The target is a bacterial glutaredoxin domain-containing protein. An antibody Fv is modelled against a site made of several loops and the neighbouring faces of helices.

Target sequence: MKHIIVYVKTGCPWCIGVTNLLKEKGVAHEERNVTQNKAFMDEMVQKSGQSKAPTLDIDGHILADSDKEQVAAYLGL

Starting Fv: VH: QVQLVQSGAEVKKPGASVKVSCKAFGYTLGYQAIHWVRQAPGQGLEWVGWIIPKYGITNYAQKFQGRVTMTRDTSISTAYMELSRLRSDDTAVYYCARDNWLGDAIEIWGQGTMVTVSS VL: DIQMTQSPSSVSASVGDRVTIACRASESVRKELNWYQQRPGKAPQLLIYAIDFLDSGVPSRFSGSGSGTDFTLTINSLQPEDFATYYCQQDNKKPFTFGGGTKLEIK

The site comprises loop residues K9–C12, V34, T35, G49–A53 and D65–D67, with W14, K38, M41, D42, V45 and Q70 in helices. Binder residues carry HC (heavy chain) or LC (light chain), numbered sequentially along each chain; unprefixed residues are the target's. All structures and binding changes are computed, and none is confirmed by experiment. Each variant is built on the template, the best design so far.

## Variant 1

Does HC I57N disrupt association with the target?

Result: Yes, association is predicted to suffer. HC I57, in CDR-H2, rests against G49, whereas the asparagine cannot be placed reliably. A polar amide may suit this spot less well than a nonpolar side chain.

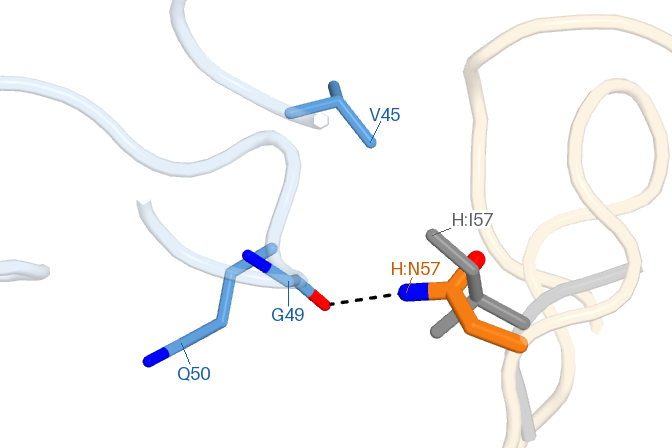
HC I57N near V45, G49 and Q50, with the old side chain gray, the new one orange and target residues blue. The close-ups each come from a single predicted structure, whose polar contacts are dashed; some don't hold up in repeat predictions, and the text doesn't count them.

## Variant 2

Would HC W101L bind better or worse than the template?

Result: Neither; predicted binding is about the same, and the template stands. Leucine keeps this CDR-H3 position's backbone hydrogen bond to K9 but loses the hydrogen bond to T35 and the packing against T35 and M41. The contacts do not explain why this costs so little.

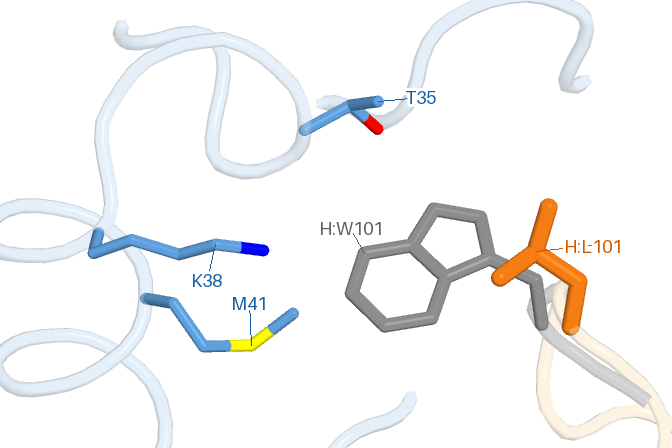
HC W101L beside T35, K38 and M41.

## Variant 3

Does HC D104V reduce affinity?

Result: No, predicted affinity is essentially unchanged, so aspartate stays. It lies against W14, while valine only grazes K52, suggesting that the aspartate contributes little here.

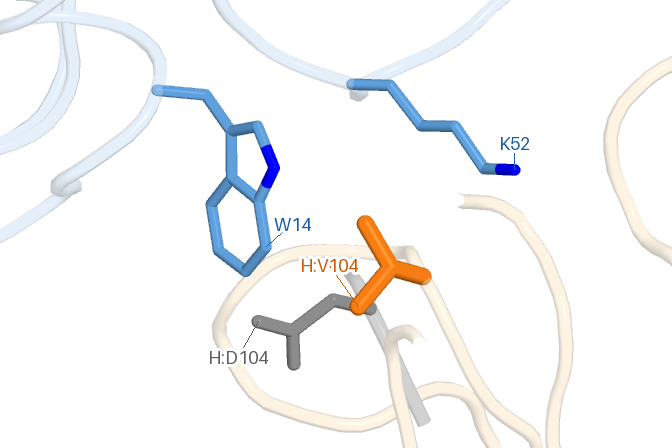
HC D104V with W14 and K52.

## Variant 4

Does HC G103T disrupt association?

Result: No, it is predicted to promote association, and it enters the template. Glycine brushes K9 and K52, and threonine merely brushes W14. Nearby, however, HC W101 gains packing against K9 and V34, and HC L102 against G11, although salt bridges from HC K54 to D42 and LC E32 to K52 are lost. Threonine is less flexible than glycine and may hold CDR-H3 in a better-fitting shape.

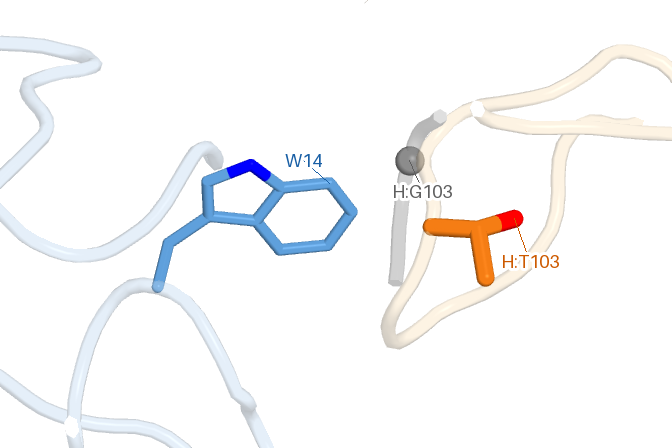
HC G103T near W14, with the old binder laid onto the new pose.

## Variant 5

Would HC Y31L with LC R30Y bind better or worse than the template?

Result: Far worse, by prediction. In the template, HC Y31 lies against K38 and M41, while LC R30 forms a salt bridge with D67 and both hydrogen-bonds to and packs against Q70. Neither replacement has a dependable modelled position. Losing the ring, the charge or both could be responsible.

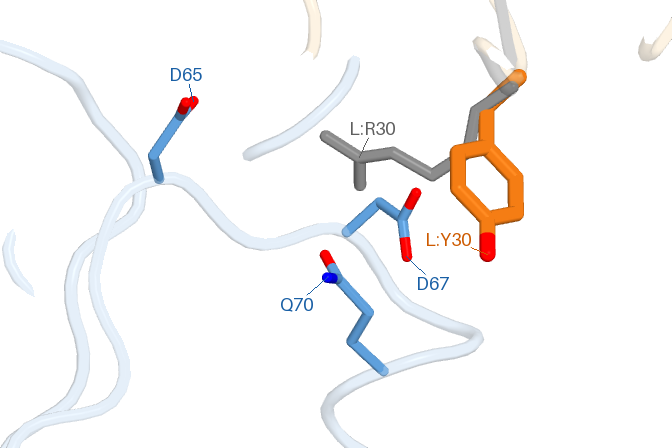
LC R30Y near D65, D67 and Q70, with the variant laid onto the template's pose.

## Variant 6

Does LC R30K reduce affinity?

Result: Yes, predicted affinity falls sharply. Lysine keeps the positive charge, but its placement is uncertain. Charge alone seems insufficient: arginine's longer reach and branched set of hydrogen-bond donors probably let it engage D67 and Q70 together.

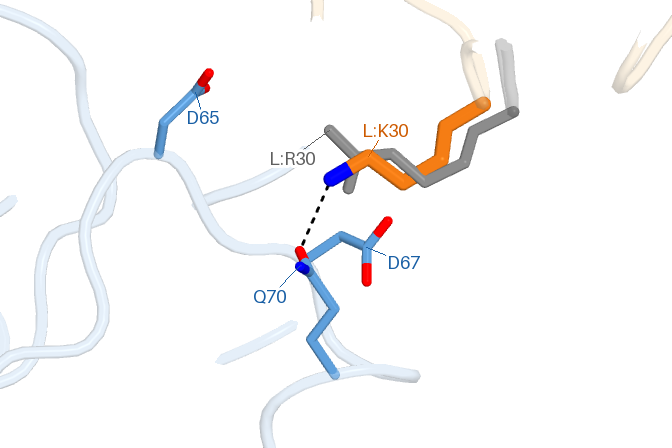
LC R30K beside D65, D67 and Q70.

## Variant 7

Does HC I57Q disrupt association?

Result: Yes, the predicted disruption is severe. Isoleucine's contact with G49 gives way to a glutamine with no trustworthy placement. Both amides fare poorly here, which suggests a preference for nonpolar contact.

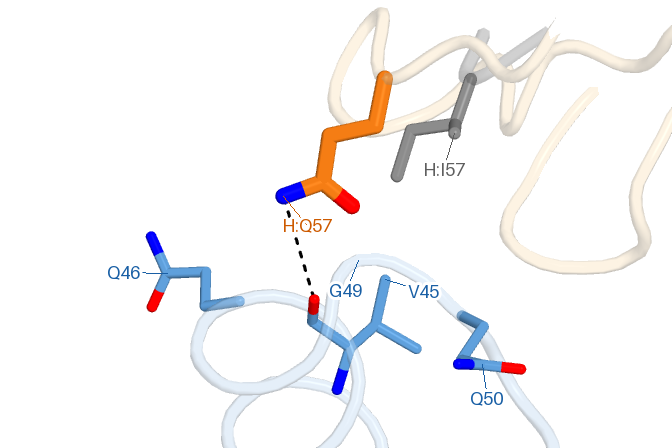
HC I57Q near V45, Q46, G49 and Q50.

## Variant 8

Would LC K31H bind better or worse than the template?

Result: Better, by prediction, and the substitution is kept. The template's CDR-L1 lysine makes no consistent target contact. Histidine hydrogen-bonds to W14 and sits against both W14 and D67, so a compact polar ring appears to fit better than a flexible chain.

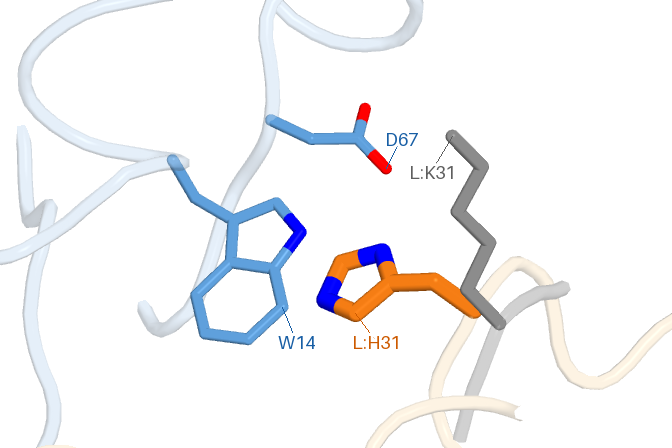
LC K31H with W14 and D67.

## Variant 9

Does HC Y55W with LC A50M reduce affinity?

Result: Yes, computed affinity drops greatly. HC Y55 hydrogen-bonds to D42 and packs against D42 and V45, while LC A50 meets W14. Neither larger replacement can be positioned with confidence. Crowding is plausible, but neither substitution can be singled out.

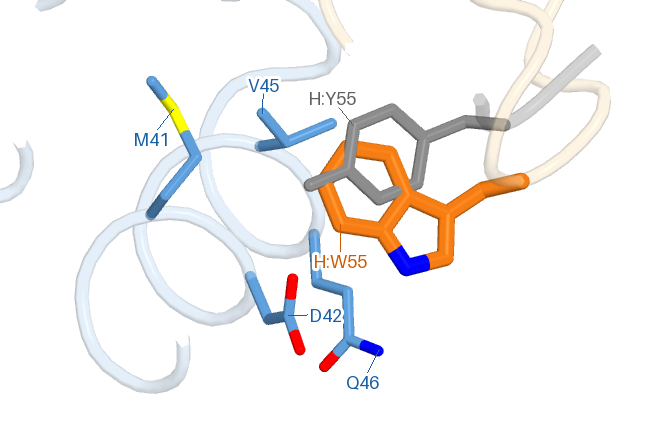
HC Y55W near M41, D42, V45 and Q46.

## Variant 10

Does LC E32Y disrupt association?

Result: No, modelled association is about the same, and the template stands. Glutamate puts a negative charge near the acidic D65, whereas tyrosine hydrogen-bonds to D65 and rests against it. These contacts look more favorable and leave the lack of gain unexplained.

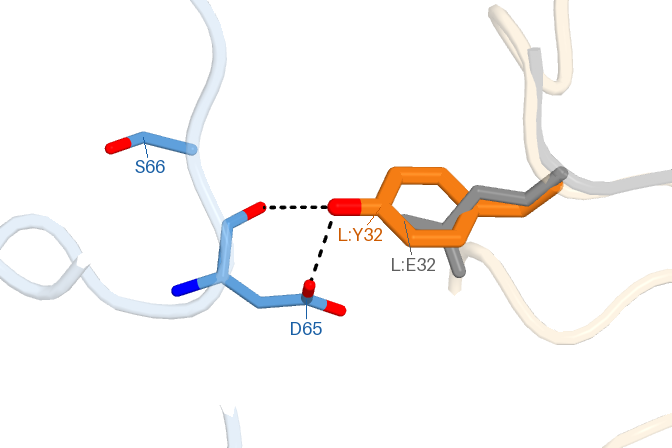
LC E32Y beside D65 and S66.

## Variant 11

Would HC I52L bind better or worse than the template?

Result: It is predicted to bind better and is carried forward. Isoleucine in this CDR-H2 position contacts Q50; leucine reaches both Q50 and S51. Moving the branch point probably matches the target loop's shape more closely without adding bulk.

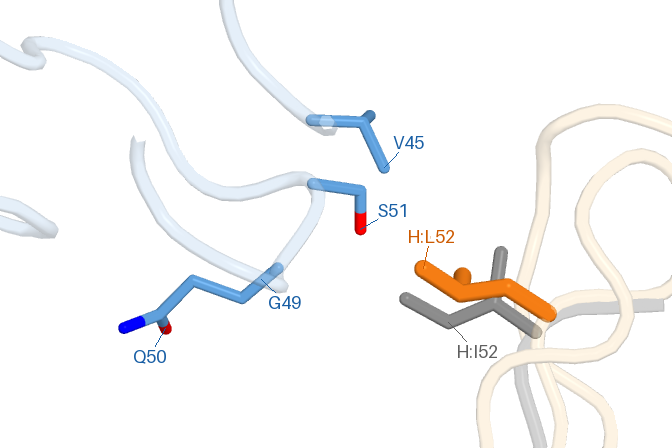
HC I52L near V45, G49, Q50 and S51.

## Variant 12

Does HC W101Q with LC N92L reduce affinity?

Result: Yes, predicted affinity declines. Glutamine retains the backbone hydrogen bond to K9 but loses tryptophan's hydrogen bond to T35 and its packing across K9, V34, T35 and M41. LC position 92 only skims the target with either residue. Elsewhere, HC L52 loses S51, HC L102 loses G11, and LC R30 loses a salt bridge to D65. This general loosening may explain the decline, though neither substitution is tested alone.

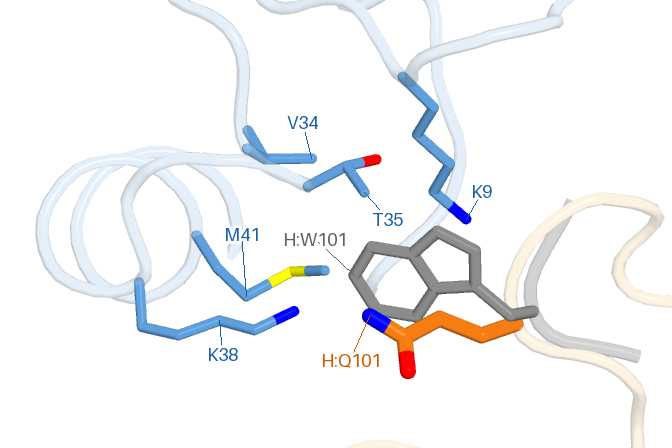
HC W101Q with K9, V34, T35, K38 and M41.

## Variant 13

Does HC I57F with HC W101I disrupt association?

Result: Yes, association is predicted to be much weaker. Phenylalanine turns light contact with V45 and G49 into packing. HC I101 keeps M41 and the backbone bond to K9, but loses packing against K9, V34 and T35 and the T35 hydrogen bond. Neighbouring contacts shift too: HC Y31 gains D42, HC L52 trades S51 for V45, and HC L102 loses G11. Either substitution, or both, may disturb the fit.

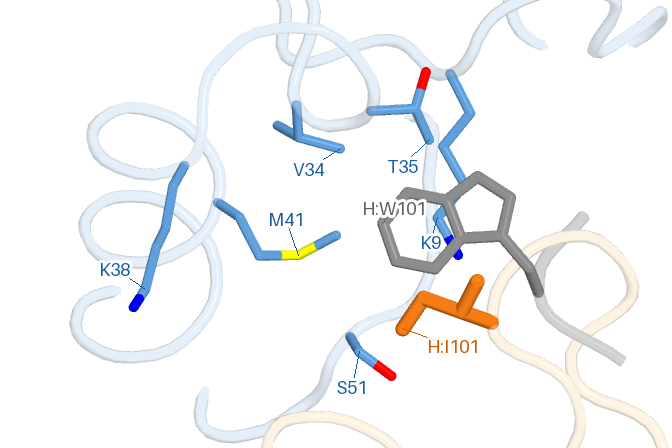
HC W101I near K9, V34, T35, K38, M41 and S51.

## Variant 14

Would HC D104Y with LC E32K bind better or worse than the template?

Result: Better, by prediction, and both are kept. In this template, HC D104 forms a salt bridge with K9 and lies against K52. Tyrosine hydrogen-bonds to K9, keeps the K52 packing and adds a hydrogen bond to the A53 backbone. LC E32, here paired with K52 again but still close to D65, becomes a lysine that forms a salt bridge with D65.

HC L102 gains packing against K9, while HC W101 loses V34 and its T35 hydrogen bond, and LC R30 loses its D65 salt bridge. Tyrosine's reach and the charge reversal may both help, but their shares cannot be separated.

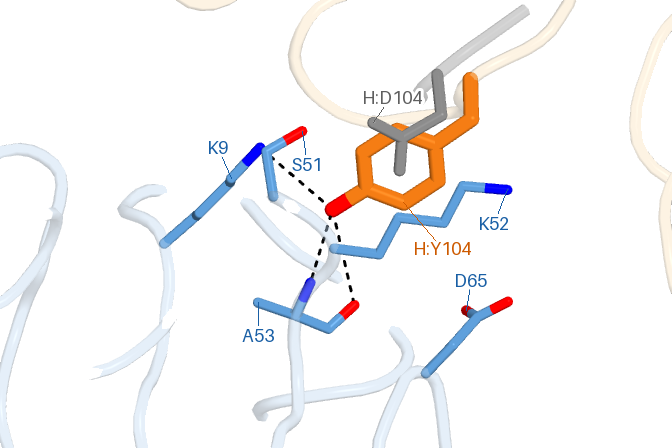
HC D104Y with K9, S51, K52, A53 and D65.

## Variant 15

Does HC L52I with HC Y55F reduce affinity?

Result: No, predicted affinity stays about level, and the template is retained. Isoleucine keeps Q50 and trades S51 for V45. Phenylalanine loses the hydrogen bond to D42 but packs against D42, V45 and Q46. HC Y31 gains V45 packing, a hydrogen bond to D42 and a backbone hydrogen bond to S51, which may offset the losses.

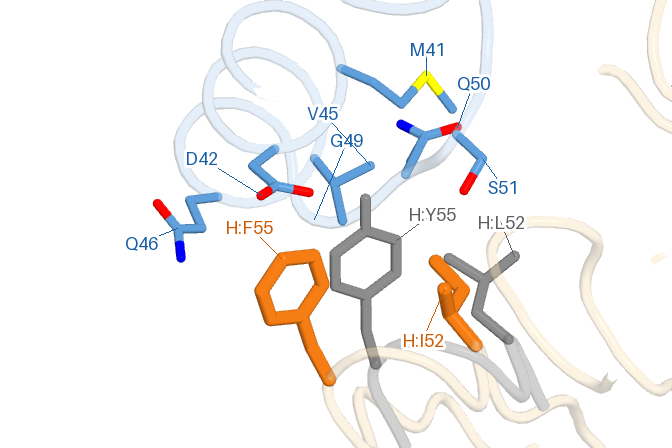
HC Y55F and HC L52I near D42, V45, Q46, Q50 and S51.

## What the target wants

The best design is variant 14, carrying HC I52L, HC G103T, HC D104Y, LC K31H and LC E32K. It is predicted to bind far better than the start, with a confidently modelled interface.

Final Fv: VH: QVQLVQSGAEVKKPGASVKVSCKAFGYTLGYQAIHWVRQAPGQGLEWVGWILPKYGITNYAQKFQGRVTMTRDTSISTAYMELSRLRSDDTAVYYCARDNWLTYAIEIWGQGTMVTVSS VL: DIQMTQSPSSVSASVGDRVTIACRASESVRHKLNWYQQRPGKAPQLLIYAIDFLDSGVPSRFSGSGSGTDFTLTINSLQPEDFATYYCQQDNKKPFTFGGGTKLEIK

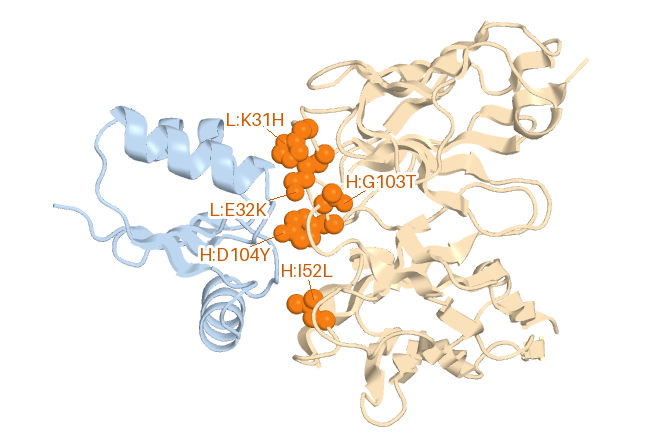
The final complex, with the target pale blue, the binder pale orange and side chains that differ from the start as orange spheres.

On the heavy chain, the predictions favor leucine at HC 52 against Q50 and S51, isoleucine at HC 57, and threonine over glycine at HC 103. Aromatic HC Y31 and HC Y55 cover the helix bearing M41, D42 and V45. HC W101 and HC L102 meet the K9 loop, though leucine is tolerated at HC 101 in the starting design.

On the light chain, they favor arginine at LC 30 for D67 and Q70, and histidine at LC 31 against W14, which the small LC A50 also contacts. Lysine at LC 32, facing D65, is favored jointly with tyrosine at HC 104, spanning K9, K52 and A53.

The predictions argue against amides at HC 57 and lysine at LC 30. They also disfavor these pairs, without isolating either member: HC Y31L with LC R30Y, HC Y55W with LC A50M, HC W101Q with LC N92L, and HC I57F with HC W101I.